# Reshaping a helical minibinder against cytochrome c

A tryptophan sat among a cluster of histidines on the target, a cytochrome c from Alphaproteobacteria, and a 65-residue minibinder was modelled with two helices lying across this patch. Every structure and binding outcome described here was computed, not measured.

Target sequence: MRRTVIAAGIGVLLLAAGAGWWYGATAVRAPATSAADQAALLATGERTYANNCVECHGPAGGGQPDWRQRKANGRMPAPPLNGTGHTWHHPDPHLYAVVSKGVAALAPEGYQSDMKGFGDKLSERETRAVIAYVKQWWAAEIRARQKDITERATSSR

Starting binder sequence: QSKKEKAQDIIDEIQEVIKEIKETIYKLKNEKLDKQERAAEIFELIDLLYILYNDISFLHDLLNQ

The predicted pose of the binder on its target:
Amino acid sequence: MRRTVIAAGIGVLLLAAGAGWWYGATAVRAPATSAADQAALLATGERTYANNCVECHGPAGGGQPDWRQRKANGRMPAPPLNGTGHTWHHPDPHLYAVVSKGVAALAPEGYQSDMKGFGDKLSERETRAVIAYVKQWWAAEIRARQKDITERATSSR
Amino acid sequence: QSKKEKAQDIIDEIQEVIKEIKETIYKLKNEKLDKQERAAEIFELIDLLYILYNDISFLHDLLNQ
């Protein structure tokens, strides 16, 4: 039996489950075939981050002050993406869903979030690229732990 | 980085996640939340439990190497 990982925004995730259809039908993981391909992906990710993410998450992914505290308008501040928050605790399908669909689409109906979905603006490759780019800020051990989380969430059988 | 140091880092992470869980429960218990706000706090709590599960699983795997 397969489970779908449905990602909510920062610090909110319901279930750790991999579903064969969740990225098999909508996103194809590009194989890393060479150092040049990886460099091109990271260059795409850097541009994608600079154009779409930096205003809220900061130039080094540090997020906003007091990111765990709801703002006066009831919305959450942008969390750090640099390995000091909870982003790395989530599998890649969750991270992809947050960027593509936004937090509100993954949260209870009527939830409001400043983290909008970028699926209408970013290609699948750009979405994968920006996720790969922010991982560059993580310590190697953090990347390894998150890779294991992803493998466990996407493991079938 | 020794196995003991790695385990301590994971334990420190677990302690921080537990603190966040307590803060979320405090909000659910003590703040006047409308239906949507309460659902959002419960959603946050569920996510924190997922995080905690993964941290404990890492500790378990590390200690059984």

Binder helix 2 ran from the target loop around P108, past the histidines, to the target helix bearing R145 and R152. Binder helix 1 lay alongside, reaching target W88, H86, H89 and R68. Each mutant was built on the template, the best design up to that point, and compared with it.

## Helix 1 along the edge of the site

When K6R was introduced, the predicted complex was essentially no different. The binder's lysine had only grazed target E141, whereas arginine formed a salt bridge with it, and binder D55 gained a hydrogen bond to target H89. An ion pair at the rim may be worth little because water competes for both charges. The template kept K6.

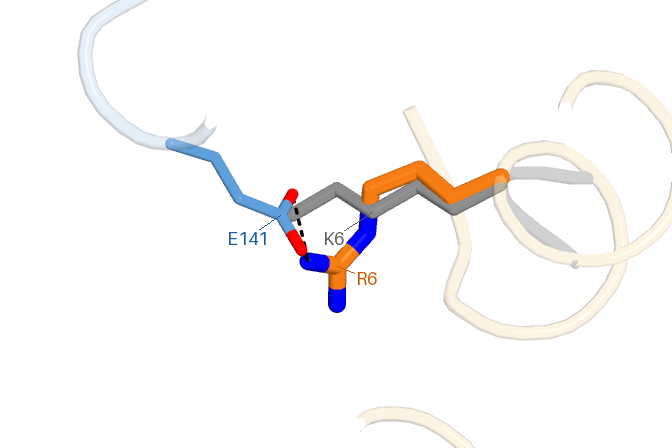
K6R beside target E141, with the old binder laid onto the new pose, the old side chain gray, the new one orange and the target residue blue. Here and below, any dashes link polar atoms that lie close in one sampled model; the text follows the consensus of the predictions, so the two can differ.

For the V17H mutant, computed affinity held steady. Valine had brushed target H86, and histidine merely brushed H86 and H89. The binder shifted, gaining a salt bridge from its K35 to target E109 while its E13 and E20 lost hydrogen bonds to target H89 and H86, respectively. These changes may have cancelled out, and V17 stayed.

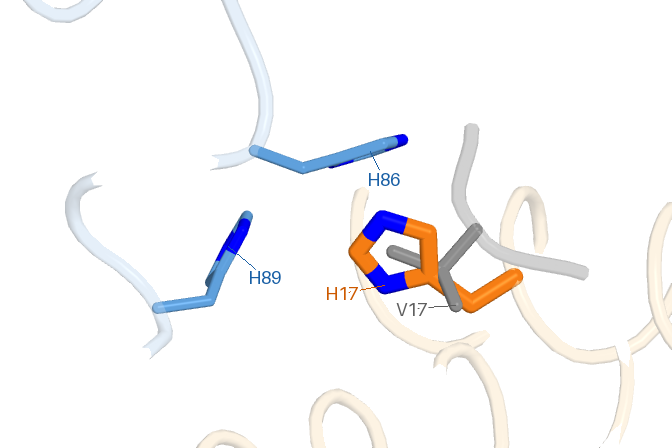
V17H shown with target H86 and H89.

## Helix 2 across the histidines and the P108 loop

The E44W substitution spared predicted affinity. Glutamate had no lasting partner on the target, while tryptophan rested against target H86. The pose moved, however, and binder E20 lost its hydrogen bond to that histidine and its packing against target R68. The ring seemed to trade one contact for others, and it was not kept.

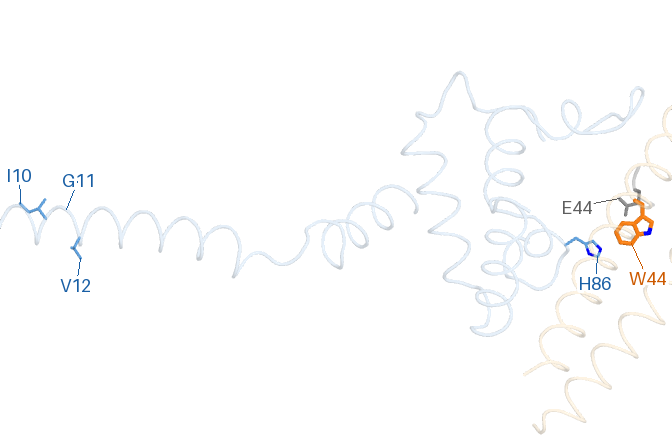
E44W shown with target H86, I10, G11 and V12.

Against the template, F43Q was predicted to make a far poorer binder. The phenylalanine had lain against target L106, A107 and P108, a nonpolar stretch suited to an aromatic ring. With glutamine, the binder could not be placed reliably, so there were no new contacts to interpret. Loss of hydrophobic burial was a plausible cause, and F43 was retained.

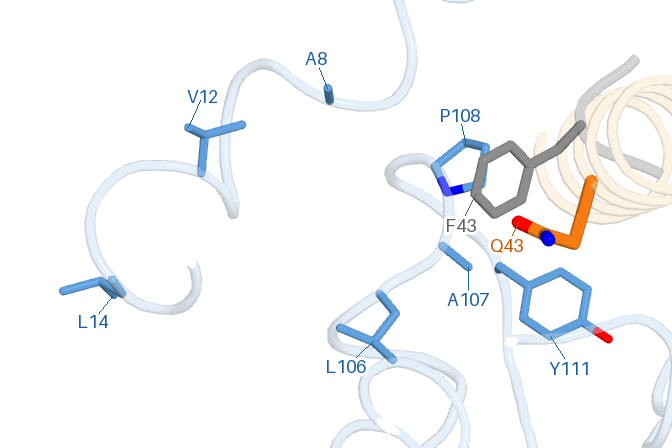
F43Q shown with target residues including L106, A107, P108 and Y111.

Introducing N54D gave looser modelled binding. Asparagine had packed against target I149; aspartate instead formed a salt bridge with target R152, and binder Y50 lost its packing against target H90. The ion pair apparently did not repay the lost packing or the cost of stripping water from a carboxylate. N54 remained.

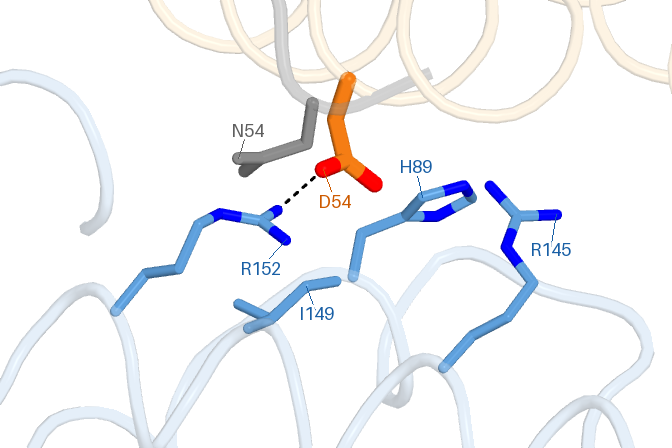
N54D shown with target H89, R145, I149 and R152.

Our calculations indicated that D47N disfavored complex formation. Aspartate had hydrogen-bonded to target H90, which the similarly sized but neutral asparagine hardly reached. The pose shifted, and binder E20 lost its hold on target R68 and H86. The carboxylate was probably the better acceptor for the histidine, and the template kept it.

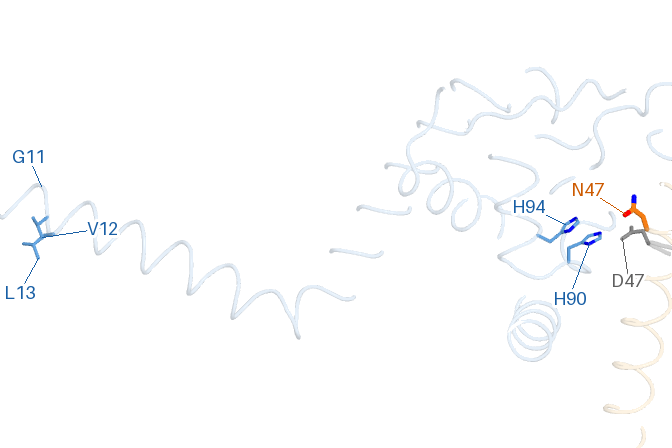
D47N shown with target residues including H90 and H94.

When E44M was introduced, the modelled complex was about as tight as before. Where glutamate had made no steady contact, methionine skimmed target R68 and M76. Binder K27 and E31 gained polar contacts with target Q69 and R70, while binder A39 left target P108. With no net benefit, methionine was set aside.

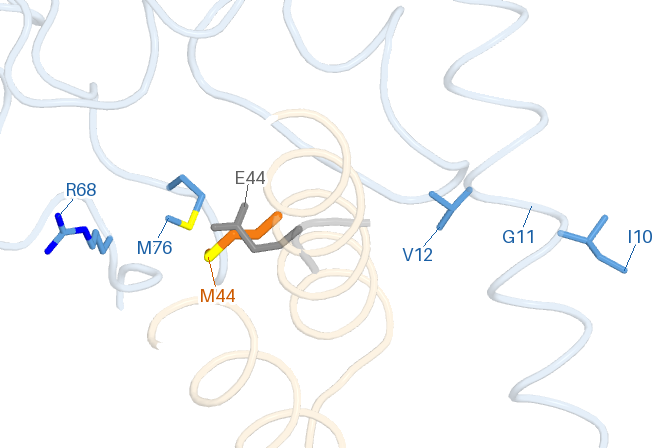
E44M shown with target residues including R68 and M76.

For the E44R mutant, predicted affinity was again about level. The substitution put a positive charge near target R68, yet no clear penalty appeared, perhaps because both long side chains could turn toward solvent. Acidic, aromatic, aliphatic and basic residues had all fared alike, suggesting that binder position 44 contributed little. E44 stayed.

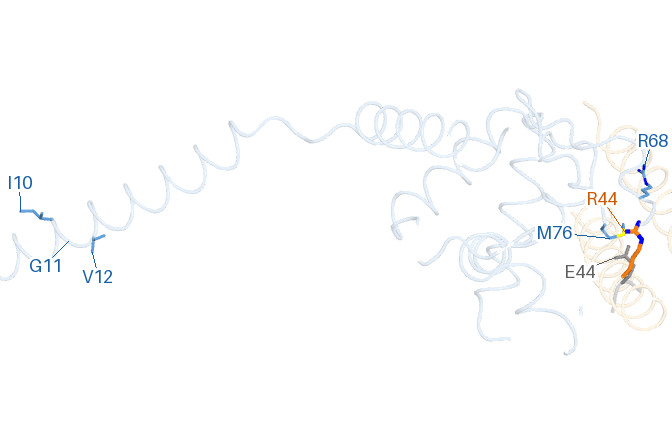
E44R shown with target residues including R68 and M76.

The D47L substitution compromised computed affinity. Leucine cannot hydrogen-bond through its side chain, and it made only a glancing contact with target H90. As with asparagine, new packing between binder F43 and target Y111 did not rescue the mutant. Both results pointed to the value of the aspartate–histidine bond, and D47 was retained.

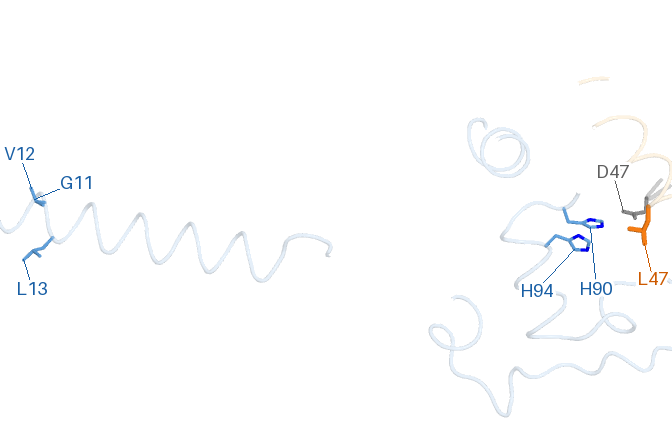
D47L shown with target residues including H90 and H94.

## The R68 loop and the flanks of helix 2

Relative to the template, E20F was predicted to leave a poorer binder. The helix 1 glutamate had leaned on target R68 and hydrogen-bonded to target H86; phenylalanine kept only the R68 packing. The binder also shifted, breaking the salt bridge from its D55 to target R145. These polar losses together may explain the decline, and E20 stayed.

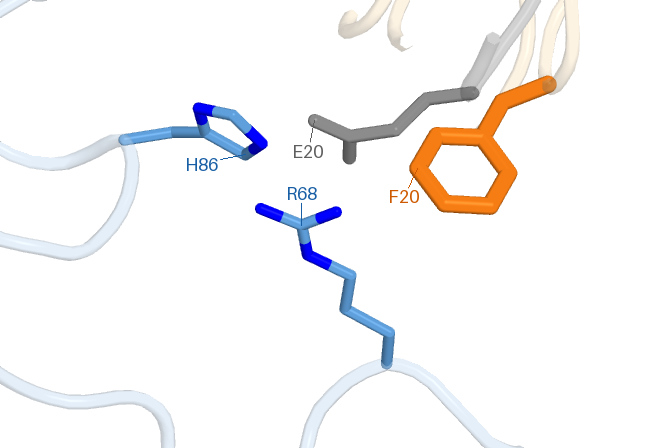
E20F shown with target R68 and H86.

With I46Y introduced, we saw steady binding in the prediction. Isoleucine had scarcely met target L13, and tyrosine found no consistent partner. Nearby, binder F43 exchanged target L106 for V103 and Y111. Binder position 46 appeared to lie outside the working interface, and the template was unchanged.

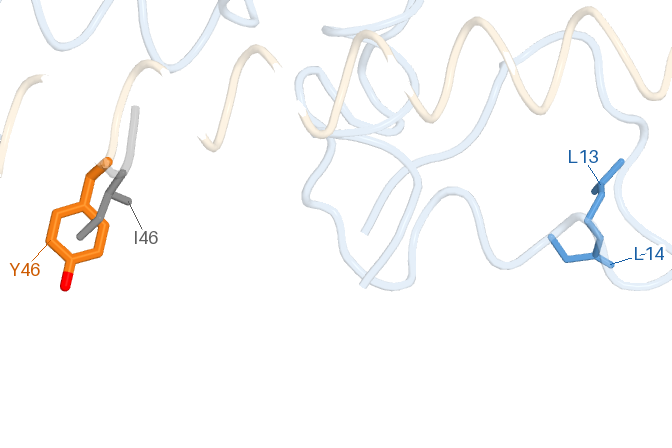
I46Y shown with target L13 and L14.

Our calculations indicated that A40I was neutral toward complex formation. Alanine had touched target Y111, and the bulkier isoleucine reached target R70 and M76 as well. The pose adjusted, with binder Q36 moving from target G110 to N73 and Q112, and binder A39 leaving target P108. The added bulk seemed to redistribute packing without strengthening it, so A40 remained.

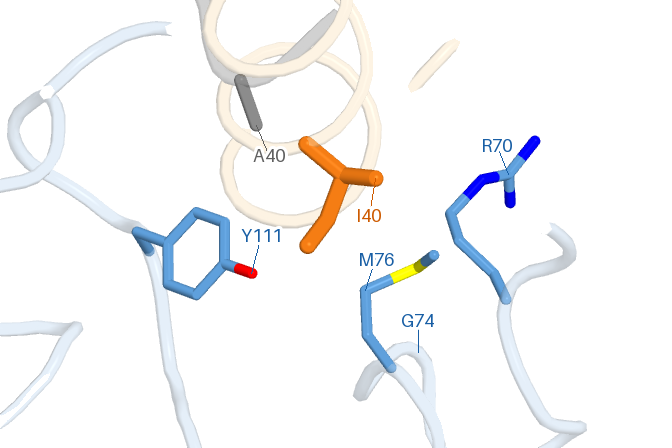
A40I shown with target R70, G74, M76 and Y111.

When E20Q was introduced, the predicted complex was about as stable as the template's. Like phenylalanine, glutamine kept the packing against target R68 and lost the hydrogen bond to target H86. In this shifted pose, though, binder E13 bonded to H86 and formed a salt bridge with R68, which may have compensated. The substitution was not carried forward.

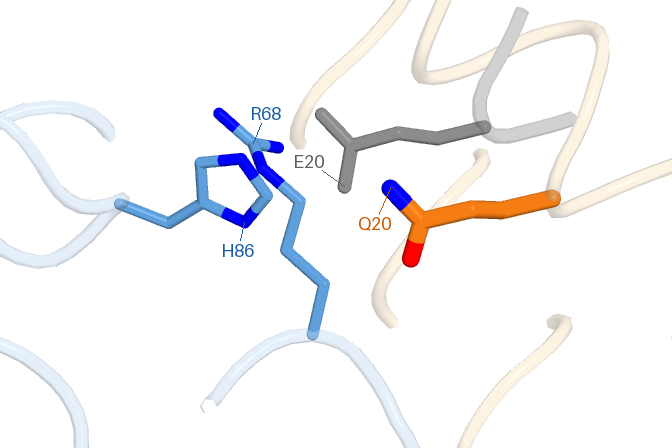
E20Q shown with target R68 and H86.

## The nonpolar face of helix 2

For the F43L mutant, modelled affinity declined. Leucine still met target A107 and P108 and reached Y111, but it lost L106. The binder moved, and its E13 and E20 gave up their hydrogen bonds to target H89 and H86. Nonpolar character alone appeared insufficient, perhaps because a flat ring fitted this surface better. F43 was kept.

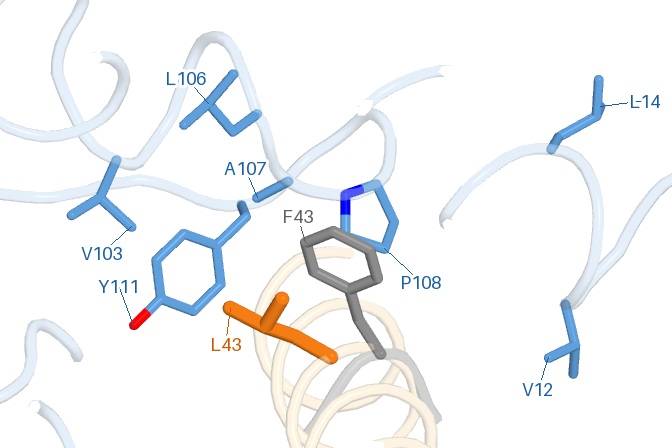
F43L shown with target residues including V103, L106, A107, P108 and Y111.

The I51V substitution boosted predicted affinity. Valine, one carbon smaller, packed against target H86 and H89 just as isoleucine had. The pose shifted, and binder N54 and D55 gained hydrogen bonds to target H89, with N54 reaching its backbone, although salt bridges from binder D55 and D61 to target R145 and R152 were lost. The smaller side chain may have let the helix settle more snugly on the histidines. This mutant became the template.

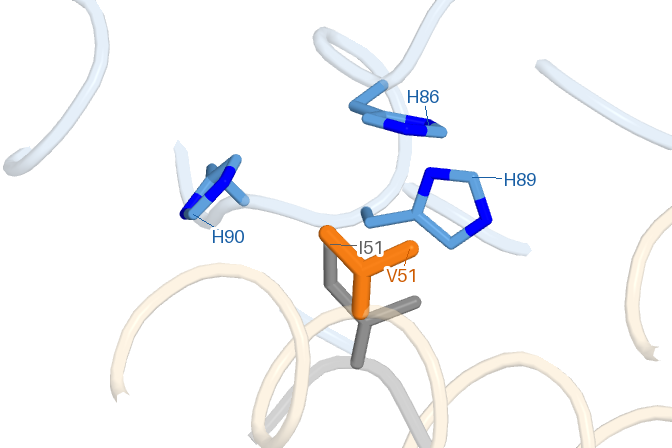
I51V shown with target H86, H89 and H90.

Against the new template, Y50S was predicted to produce a much poorer binder. Tyrosine had covered target H90 and P91, whose rings offer good surfaces for aromatic packing. Serine made no sustained contact with the target, and the missing ring was the likely reason for the large drop. Y50 was retained.

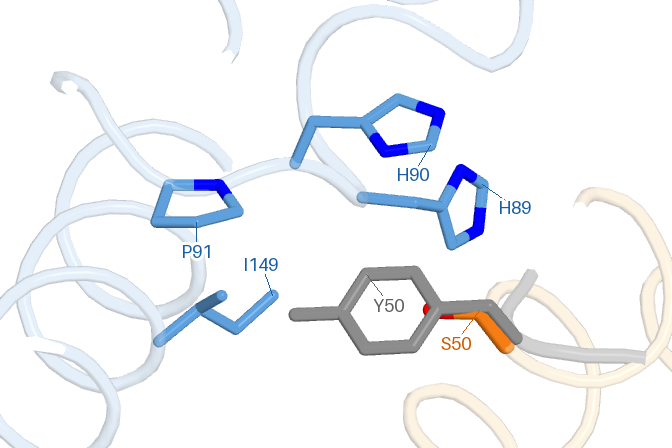
Y50S shown with target H89, H90, P91 and I149.

Introducing F43W led to far looser computed binding. In this template, phenylalanine contacted target L106, A107, P108 and Y111; tryptophan kept them all and added V103, so the local contacts did not explain the loss. The larger ring may have forced a less favorable pose, since the binder shifted and its A39 and E20 lost packing against target P108 and R68. F43 stayed.

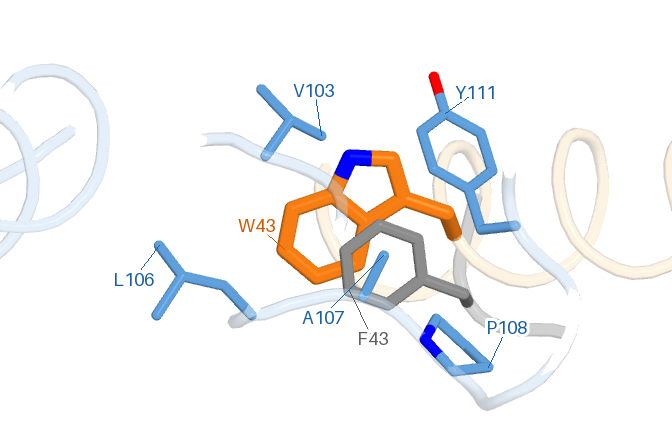
F43W shown with target V103, L106, A107, P108 and Y111.

## The arginines on either side of the site

Our calculations indicated that F58D favored complex formation. Phenylalanine had rested against target R145, whereas aspartate formed salt bridges with both R145 and R152. As the pose shifted, binder E13 also paired with target R145, and binder E23 with target R68. An acid probably suited this basic patch better than a ring did, although the distant gains may have helped too. F58D joined I51V in the template.

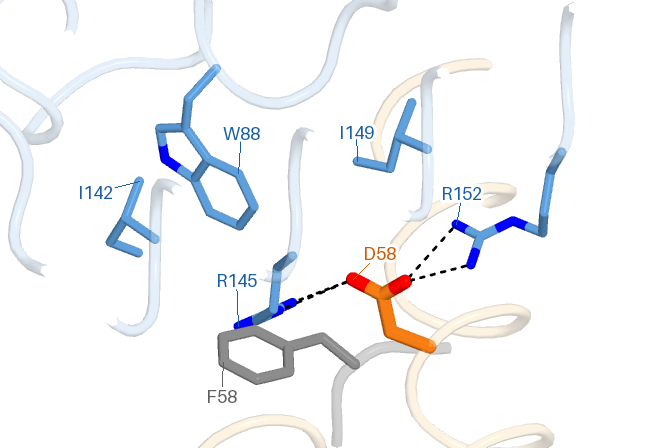
F58D shown with target W88, I142, R145, I149 and R152.

When E20D was introduced, the predicted complex was weaker. Glutamate in this template packed against target R68, formed a salt bridge with it and hydrogen-bonded to target H86. Aspartate carried the same charge but only grazed these residues, presumably because it was one methylene too short. The template kept E20.

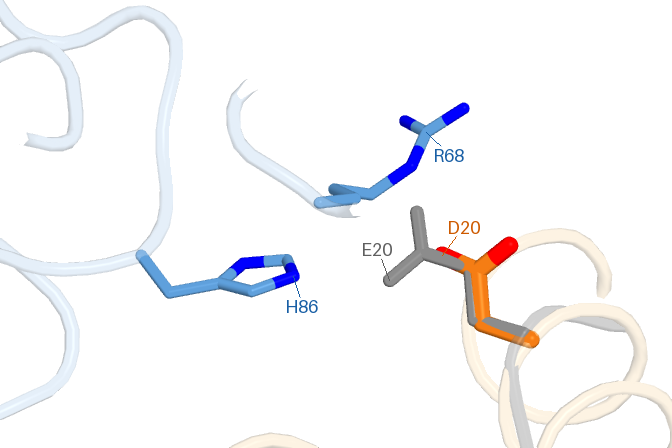
E20D shown with target R68 and H86, with the old binder laid onto the new pose.

## The whole interface

The best design carried I51V and F58D and was predicted to bind far better than the starting binder, with a confidently modelled interface.

Final binder sequence: QSKKEKAQDIIDEIQEVIKEIKETIYKLKNEKLDKQERAAEIFELIDLLYVLYNDISDLHDLLNQ

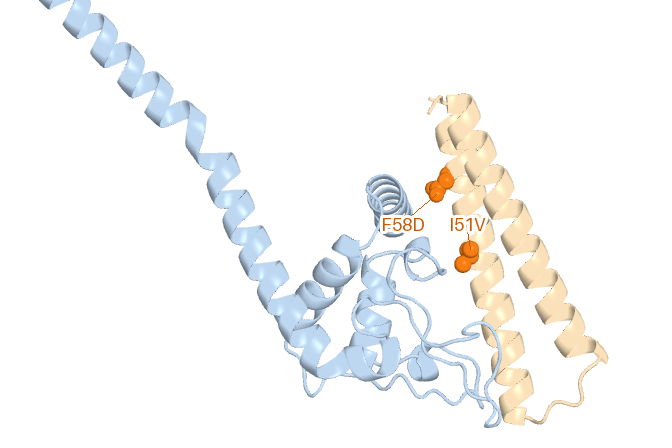
The whole final complex, with the target pale blue, the binder pale orange and the side chains that differ from the start as orange spheres.

The predictions favored a binder anchored through helix 2 by two aromatic residues: F43 against the target's nonpolar P108 loop, and Y50 over target H90 and P91. Between them, binder position 47 did best as an aspartate bonded to target H90. At binder position 51, valine was preferred to isoleucine against target H86 and H89.

Around this core, the predictions favored well-placed acids facing the target's arginines, notably binder D58 at target R145 and R152. Binder position 20 called for a polar side chain long enough to reach target R68, with glutamate retained and glutamine tolerated in the starting design. The substitutions tried at binder positions 6, 17, 40, 44 and 46 made little computed difference, even when they added contacts.

The predictions argued against a polar, smaller or larger replacement for binder F43, truncation of Y50, a neutral residue at 47, and a short or aromatic one at 20. They also disfavored aspartate at binder position 54 despite its new salt bridge, preferring a neutral asparagine beside target I149 and the backbone of H89.